Target, Type II secretion system protein N from Rhodanobacter sp. 115: MGARVQGIWPMQLDADAQWQNVSVDENGRRVTLGNFHLHAQGNGGVIQLELGDDGTGPLQAAGHASLSPLSWRYTLVLKPRTNDPALRQWLAGFGKLAPDGSLQLHGSGGLARLTSRMEQ

Starting nanobody binder, numbered sequentially along its chain: QVQLQESGGGLVQAGGSLRLSCAASERIFSRYNMGWFRQGPGKEREFAAAIKRRFGFTYYADSVKGRFTISRDNDKNTVYLQMNSLKPDDTAVYYCAARDFLIPGLFEDEDDYDYWGQGTQVTVSS

Here is the predicted structure of the unmutated complex.
């Protein structure tokens, strides 16, 4: 694991994070989500993030993000492995579930777009 | 150039076992998550199993969970599919496939896989 930084932005990065036994509260009920892993890899000023579950828990997760000093973008796909109504209800709070029960989320933005507008 | 090469298919009796191999180039093996798909007679191709390049987490279709085991050997740049308790319904052409670790999405989505092997036939007789 290491990092090299230019200014306030890491120009070189290789890092991992893990979360075990993640849960959330859904209307007073604890909903277990499982175990997750994040890998961050940065090279040349672009940070790539890979998020996923470990294959064993009640929630499948697969996500990717690109971060640079000027912009960001992400996609995240979530899908239950179980027929737990509370888990499905929790997921439905973020958007419309596909026919297979999955939820796809995405977003993008940019400090460059904000900076350019503010300069005018 | 050959990026993915399957081997190990054949004819086996119901209840038997086979191990499939998928040899990959070092470039693919070091950057790509690997998976197995299968296509039975007259059926759509379907996901069977996948393994991540980092930490080796594994993922299975419900139809094979508990019977199939995917694994990887980094020294040989090879992914294996150990298939136990085989059933006639497991008869299919089995394809090795690779997807860039940066592609977002669940492993069952075949549209996310950039490289595909030629396939190896597995036939399970009654």
């Amino acid at each position: 694991m290491g990092a090299r930084v230019q200014g306030i932005w890491p120009m070189q990065l290789d890092a991992d994070a893990q979360w075990q036994n993640v849960s959330v509260d859904e209307n007073g009920r604890r909903v277990t989500l499982g175990n997750f892993h994040l890998h961050a890899q940065g090279n040349g000023g672009v940070i790539q993030l890979e998020l996923g579950d470990d294959g064993t828990g009640p929630l499948q997760a697969a996500g990717h993000a690109s971060l640079s000093p000027l912009s960001w973008r992400y996609t995240l796909v979530l899908k239950p492995r179980t027929n737990d109504p509370a888990l499905r209800q929790w997921l439905a709070g973020f958007g419309k579930l596909a026919p297979d029960g999955s939820l796809q989320l995405h977003g993008s933005g940019g400090l460059a777009r904000l900076t350019s507008r503010m300069e005018q | 150039q050959v990026q993915l090469q399957e081997s190990g298919g054949g004819l086996v009796q119901a209840g038997g076992s086979l191990r499939l191999s998928c040899a990959a180039s070092e470039r693919i093996f070091s950057r790509y998550n690997m998976g197995w798909f299968r296509q039975g007679p007259g059926k759509e191709r379907e996901f069977a199993a996948a393994i991540k390049r980092r930490f080796g987490f594994t993922y299975y279709a419900d139809s094979v969970k508990g019977r199939f085991t995917i694994s990887r050997d980094n020294d040989k740049n090879t992914v294996y599919l150990q298939m136990n308790s085989l059933k006639p319904d497991d008869t299919a052409v089995y394809y090795c496939a690779a997807r860039d670790f940066l592609i977002p999405g669940l492993f069952e989505d075949e549209d996310d896989y950039d490289y595909w092997g030629q396939g190896t036939q597995v036939t399970v007789s009654s």

All structures and binding effects here are computed predictions, untested by experiment.

## Step 1

Pick the right word for the R54→G + Y59→T + L106→M variant's binding: stronger or weaker?

Prediction: Much weaker than the starting design, which remains the reference. In the binder's CDR2 loop, R54 originally forms salt bridges with target D14 and D16, while Y59 hydrogen-bonds to target D53's backbone. In CDR3, L106 rests against target Q60, V77 and K79. The variant has no reliable pose, but losing both a charge and an aromatic ring plausibly undermines CDR2.

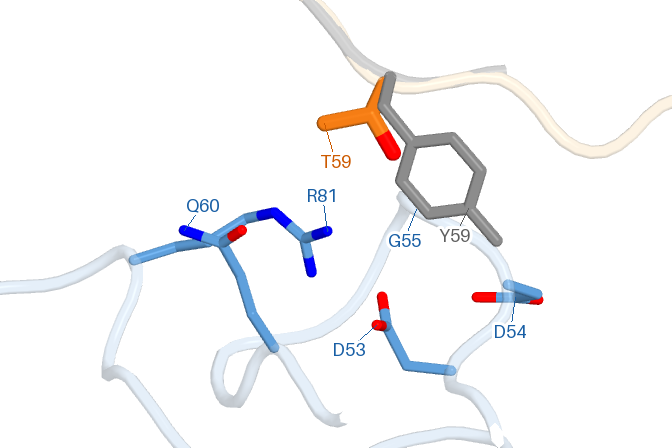
Y59→T laid onto the earlier pose, with the old side chain gray, the new orange, and target residues including D53, D54 and G55 blue. These views use one predicted model apiece and draw its polar contacts as dashes; a bond that most other predictions lack is treated as absent in the text.

## Step 2

Could Y59→T + G105→P boost the binder's avidity for the target?

Prediction: No, it likely reduces binding sharply, and no dependable pose emerges. Threonine is probably too short to reach target D53 as tyrosine does. Binder G105 only grazes target A62 and V77, but proline could restrict CDR3's shape.

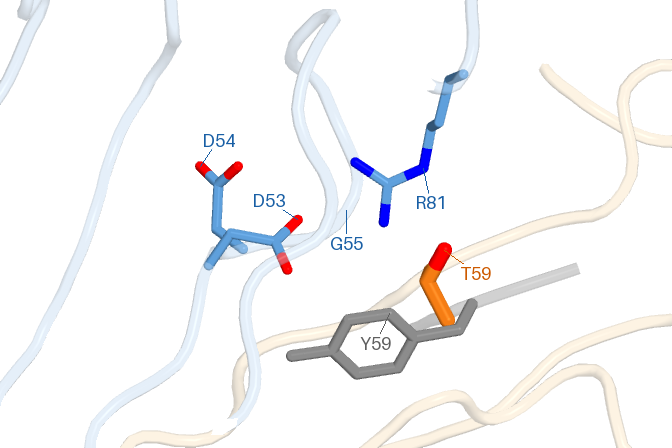
Y59→T near target D53, D54 and G55.

## Step 3

After F55→L + F57→Y + L106→F, does the binder bind more or less avidly?

Prediction: Apparently neither, so the reference stays. In CDR2, leucine loses F55's packing on target D16 and H37, while Y57 adds a hydrogen bond to target Q18. Binder F106 covers more surface than leucine, but nearby E108 loses its salt bridge with target K79. Gains and losses may cancel.

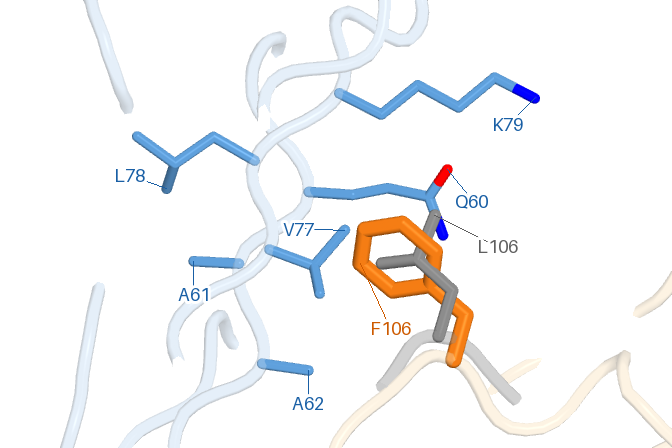
L106→F beside target Q60, V77 and K79.

## Step 4

Is binding stronger or weaker with R54→D + P104→I?

Prediction: Far weaker, with the binder's placement uncertain. Aspartate puts a negative charge where arginine paired with target D14 and D16, probably causing repulsion. Isoleucine also removes the rigid CDR3 proline that sits against target H64 and T75.

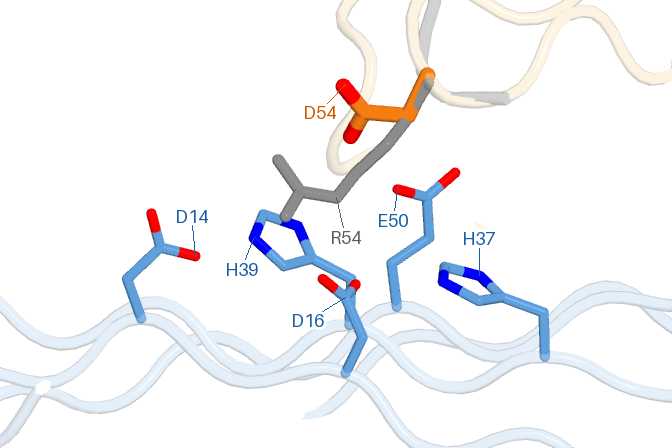
R54→D laid onto the earlier pose, near target D14, D16 and H39.

## Step 5

Could R54→G + T58→M + G105→N boost avidity?

Prediction: No, it likely reduces binding greatly, leaving no trustworthy pose. Binder T58 and G105 make only glancing contacts in the reference, so losing R54's salt bridges is the natural suspect, although replacing a flexible glycine could also distort CDR3.

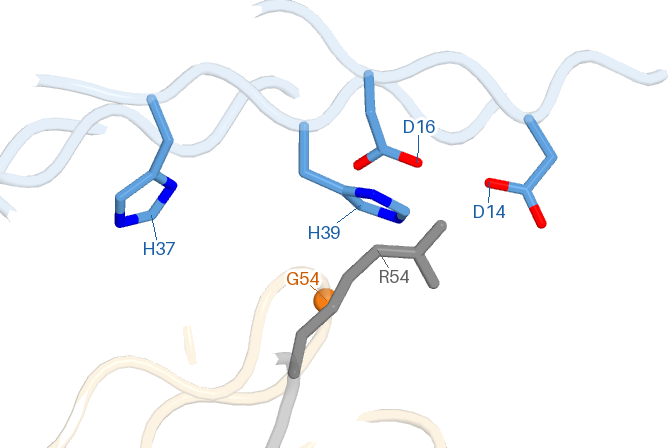
R54→G near target D14, D16 and H39.

## Step 6

After K52→R + F55→W, does the binder bind more or less avidly?

Prediction: More avidly, it seems, and this becomes the reference. Binder R52 keeps lysine's salt bridge with target E50, and neighboring R53 gains one too. Where phenylalanine only packed on target D16 and H37, W55 hydrogen-bonds to D16 and spreads across H37, L38, H39 and E50. A broad ring with an NH donor appears to suit this polar strand surface, though the two substitutions share the credit.

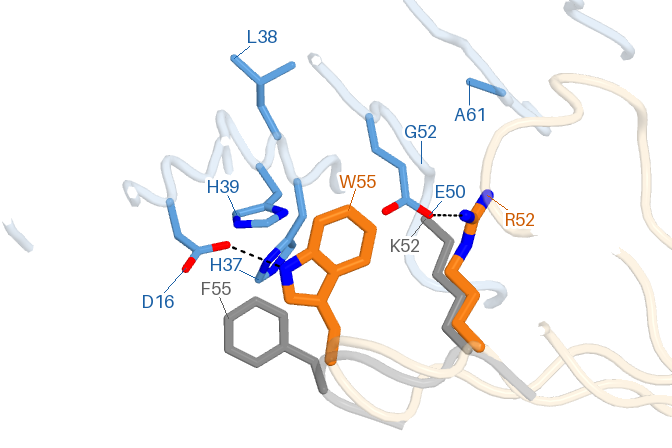
K52→R + F55→W with target D16, H37, H39 and E50.

## Step 7

Which describes binding with F57→Y + L102→M: stronger or weaker?

Prediction: Stronger, and both substitutions are carried forward. Binder Y57 preserves phenylalanine's packing on target H37 and D54 and adds hydrogen bonds to Q18 and H37. Binder W55 now bonds to H37 as well. In CDR3, methionine meets target H64 just as leucine did, so tyrosine's hydroxyl is the likelier contributor.

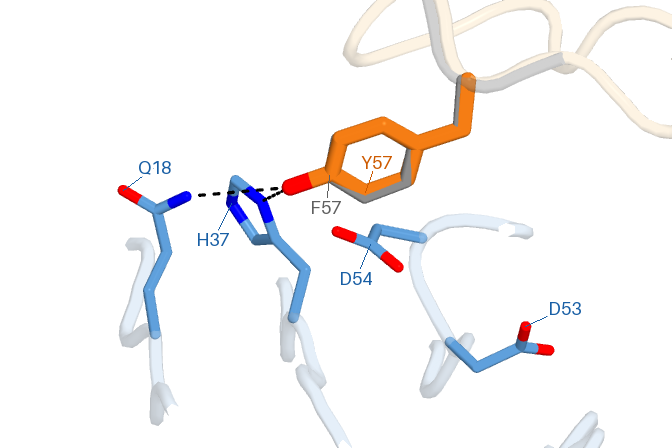
F57→Y among target Q18, H37, D53 and D54.

## Step 8

Could Y57→T + L106→E boost avidity?

Prediction: No, it likely reduces binding severely, and the model cannot settle on a pose. Threonine keeps a hydroxyl but lacks the ring that carries it to target Q18 and H37. Glutamate replaces leucine's packing with a charge that could attract target K79 but repel target D100.

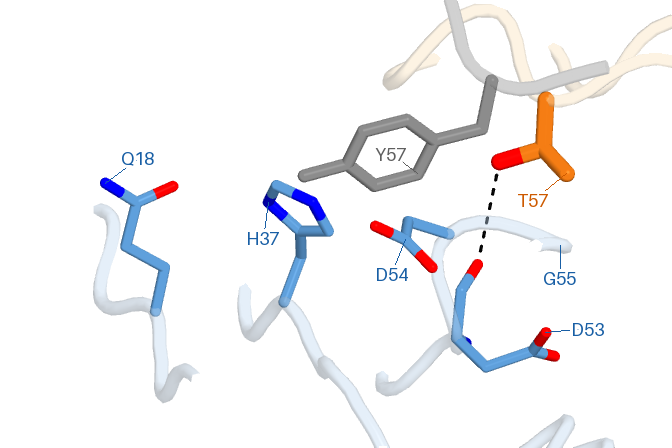
Y57→T near target Q18, H37 and D54.

## Step 9

After W55→F + P104→V, does the binder bind more or less avidly?

Prediction: Much less avidly, it seems. Phenylalanine gives up tryptophan's hydrogen bonds to target D16 and H37 and its packing on L38, H39 and E50. Binder Y57 also loses its bond to H37. Valine touches more of the target than proline, adding A62, L76 and V77, yet this evidently fails to compensate.

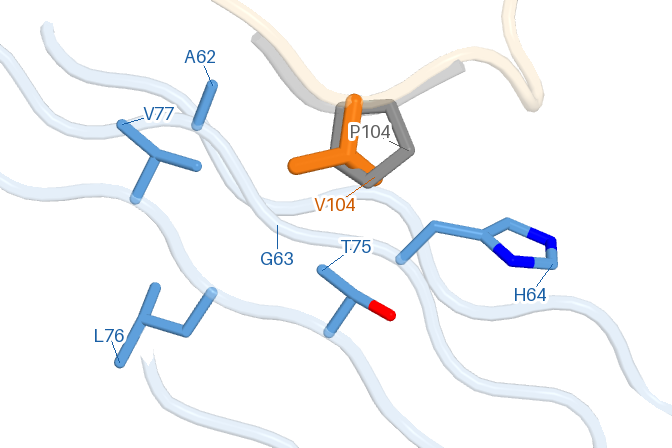
P104→V against target A62, H64, T75 and V77.

## Step 10

Pick the word for binding with R54→D + W55→F + M102→A: stronger or weaker?

Prediction: Weaker by a wide margin, with no well-defined pose. Aspartate would face target D16 with a like charge, phenylalanine cannot supply tryptophan's hydrogen bonds, and alanine may fall short of target H64.

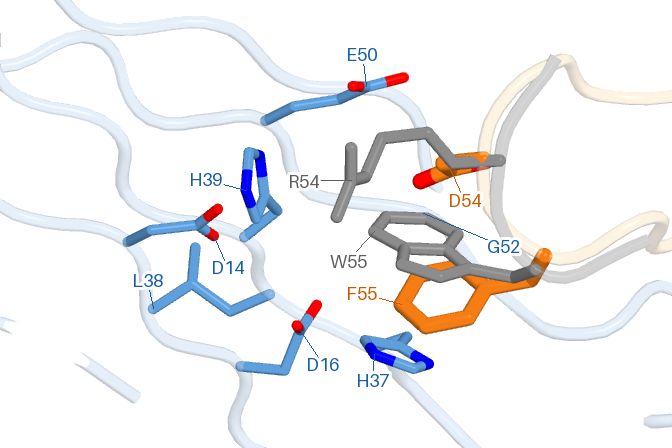
R54→D + W55→F laid onto the earlier pose, near target D14, D16 and H37.

## Step 11

Could Y57→F + P104→V boost avidity?

Prediction: No, it likely reduces binding. Phenylalanine still packs on target H37 and D54 but loses the hydrogen bonds to Q18 and H37. Valine makes the same contacts as in step 9, where the drop is larger. This suggests that, alongside valine, losing the binder's tryptophan costs more than losing its tyrosine hydroxyl.

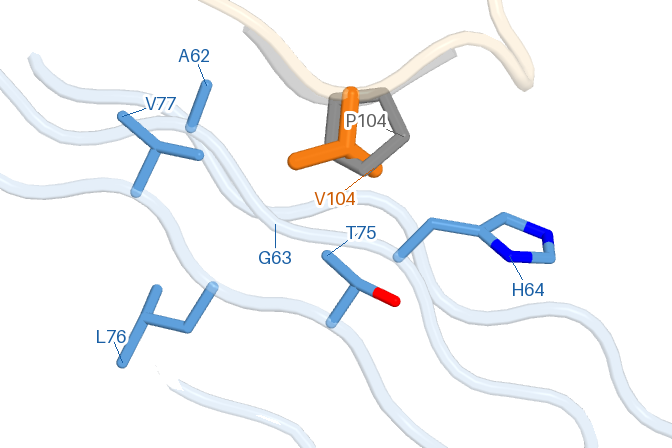
P104→V beside target G63, H64, T75 and L76.

## Step 12

After R54→D + P104→I + L106→Y, does the binder bind more or less avidly?

Prediction: Far less avidly, it seems, and the pose is unresolved. As in step 4, an acid replaces the arginine facing target D16, and CDR3 loses its proline. A tyrosine in place of leucine, beside target V77 and K79, does not rescue that pair.

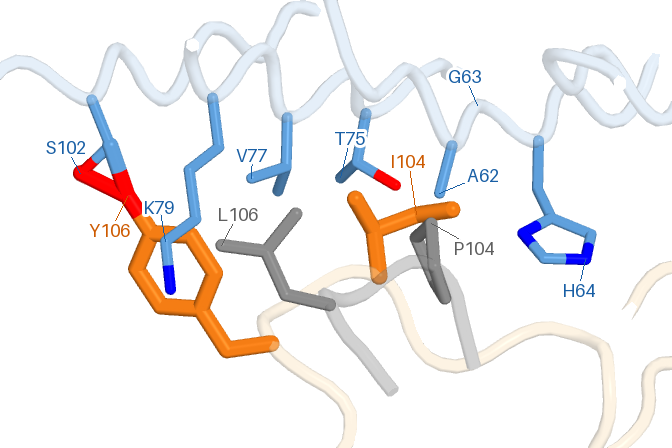
P104→I + L106→Y near target H64, T75, V77 and K79.

## Step 13

Is binding stronger or weaker with R99→I + M102→Q + L106→K?

Prediction: Stronger, making this the new reference. Lysine trades leucine's packing on target Q60 and V77 for a salt bridge with D100 and a hydrogen bond to S102, while still lying against K79. Reaching that polar target loop plausibly helps, though lysine is not tested alone. Binder Q102 keeps methionine's contact with target H64, and neither residue at binder position 99 steadily touches the target. Elsewhere, binder F107's backbone gains a hydrogen bond to target Q60, and R54 loses its salt bridge with target D16, so that bridge appears dispensable here.

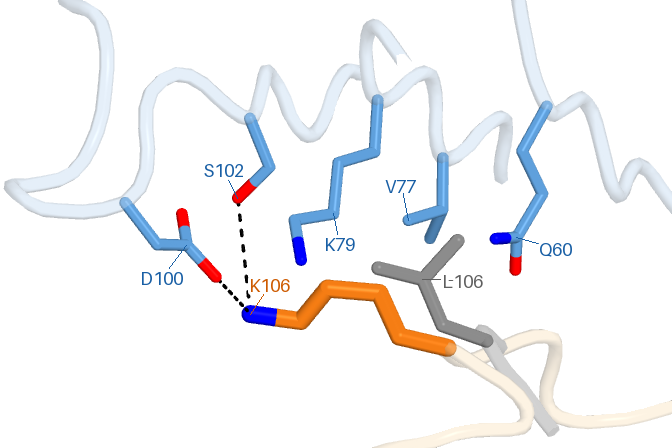
L106→K with target K79, D100 and S102.

## Step 14

Could R52→H + P104→W boost avidity?

Prediction: No, it likely reduces binding substantially. Histidine offers target E50 a hydrogen bond in place of arginine's salt bridge. Tryptophan, perhaps too bulky, retains only target A62 from proline's contacts, and binder K106 loses its hold on the target. Binder R54 regains salt bridges with target D14 and D16, apparently too little to compensate.

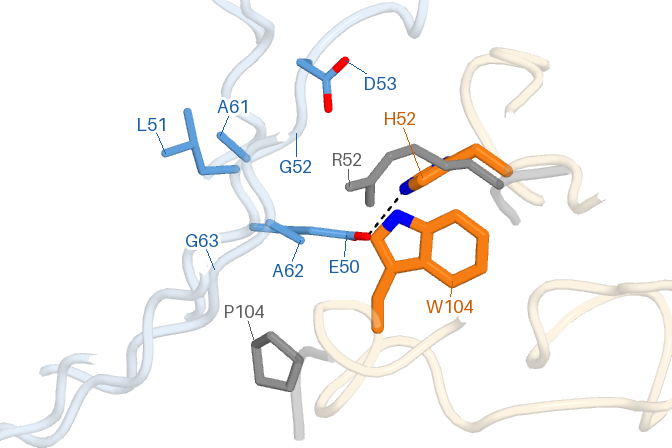
R52→H + P104→W near target E50, A61 and A62.

## Step 15

After W55→N + F101→L, does the binder bind more or less avidly?

Prediction: Much less avidly, it seems, with no convincing pose. Asparagine can donate hydrogen bonds but probably cannot cover target H37, L38 and H39 as tryptophan does. Leucine removes the CDR3 ring lying against target E50 and H64.

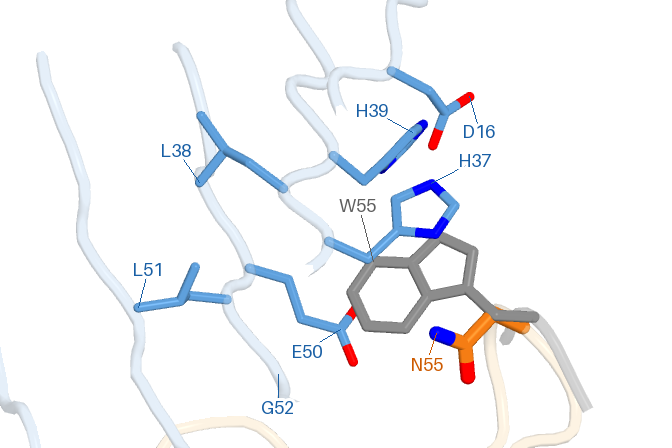
W55→N laid onto the earlier pose, near target D16, H37 and H39.

## Step 16

Which describes binding with Y57→H + F101→P + K106→W: stronger or weaker?

Prediction: Far weaker. Histidine keeps a hydrogen bond to target H37 but loses Q18, and proline only brushes the E50 and H64 that phenylalanine covered. Tryptophan packs broadly around target V77 but forfeits lysine's bonds to D100 and S102. Binder R52 also shifts its salt bridge from target E50 to D53, suggesting a disturbance across both loops.

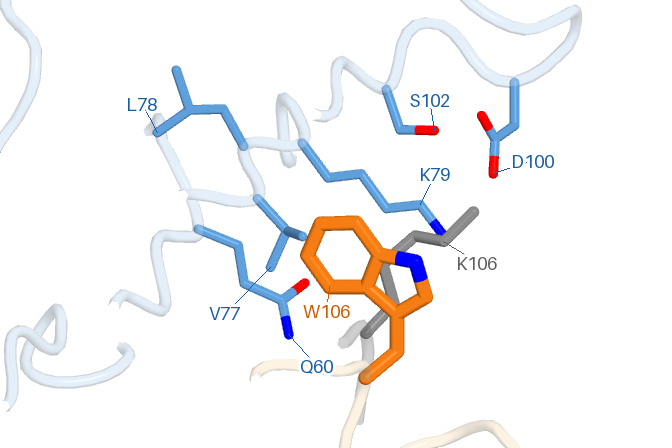
K106→W beside target V77, K79, D100 and S102.

## Step 17

Could W55→F + E108→Y boost avidity?

Prediction: No, it likely reduces binding steeply, and no clear pose remains. Phenylalanine again removes the ring NH available to target D16 and H37, while tyrosine removes the CDR3 charge paired with target K79.

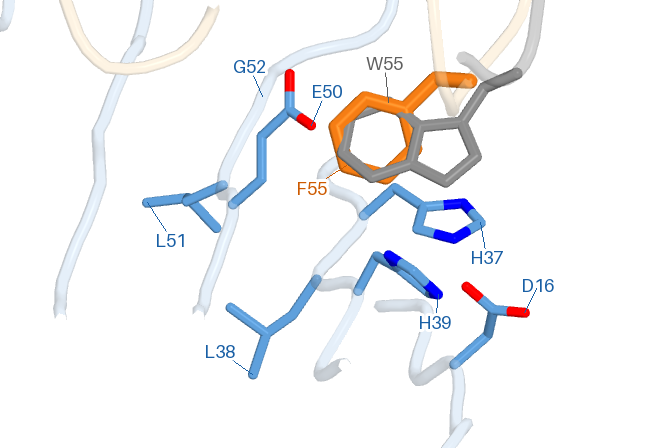
W55→F near target D16, H37, H39 and E50.

## Step 18

After Y57→N + F101→L, does the binder bind more or less avidly?

Prediction: Far less avidly, it seems, and its placement is unreliable. Both loops lose an aromatic ring, one against target H37 and the other against target H64. Asparagine is polar but probably too short to reproduce tyrosine's bonds.

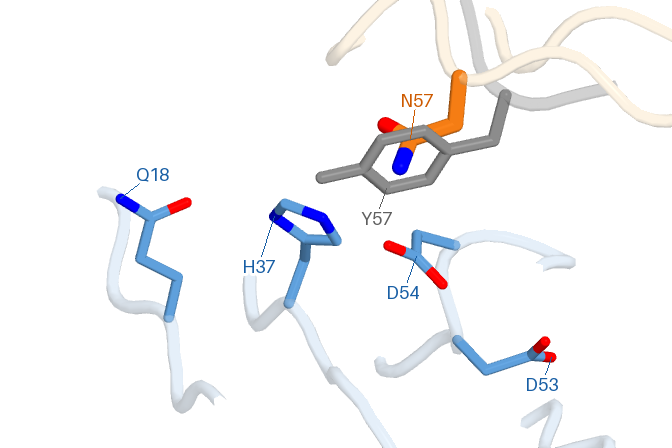
Y57→N near target Q18, H37 and D54.

## What this target wants

The best design comes from step 13 and carries K52→R + F55→W + F57→Y + R99→I + L102→Q + L106→K. It has a confidently modeled interface and is predicted to bind far better than the start.

Its sequence: QVQLQESGGGLVQAGGSLRLSCAASERIFSRYNMGWFRQGPGKEREFAAAIRRRWGYTYYADSVKGRFTISRDNDKNTVYLQMNSLKPDDTAVYYCAAIDFQIPGKFEDEDDYDYWGQGTQVTVSS

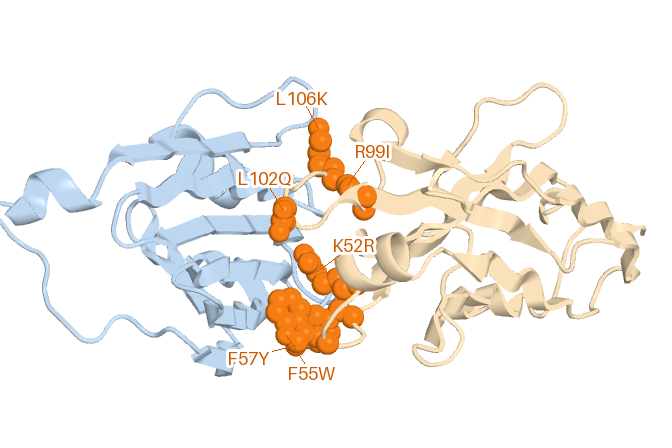
The final complex, target pale blue and binder pale orange, with side chains that differ from the start as orange spheres.

In the binder's CDR2, the predictions favor positive charges at 52 and 53 for target E50, and arginine at 54 against target H39. They also favor large aromatics that can hydrogen-bond: W55 for target D16 and H37, Y57 for target Q18 and H37, and Y59 for target D53's backbone.

In CDR3, they favor F101 and a compact P104 around target H64, lysine at 106 for target D100 and S102, and glutamate at 108 for target K79. Position 102 accepts leucine, methionine or glutamine.

The predictions argue against aspartate or glycine at binder position 54, smaller replacements for the aromatics, and replacing P104 or G105. Because substitutions always come in combination, these preferences are inferences from recurring patterns and modeled contacts.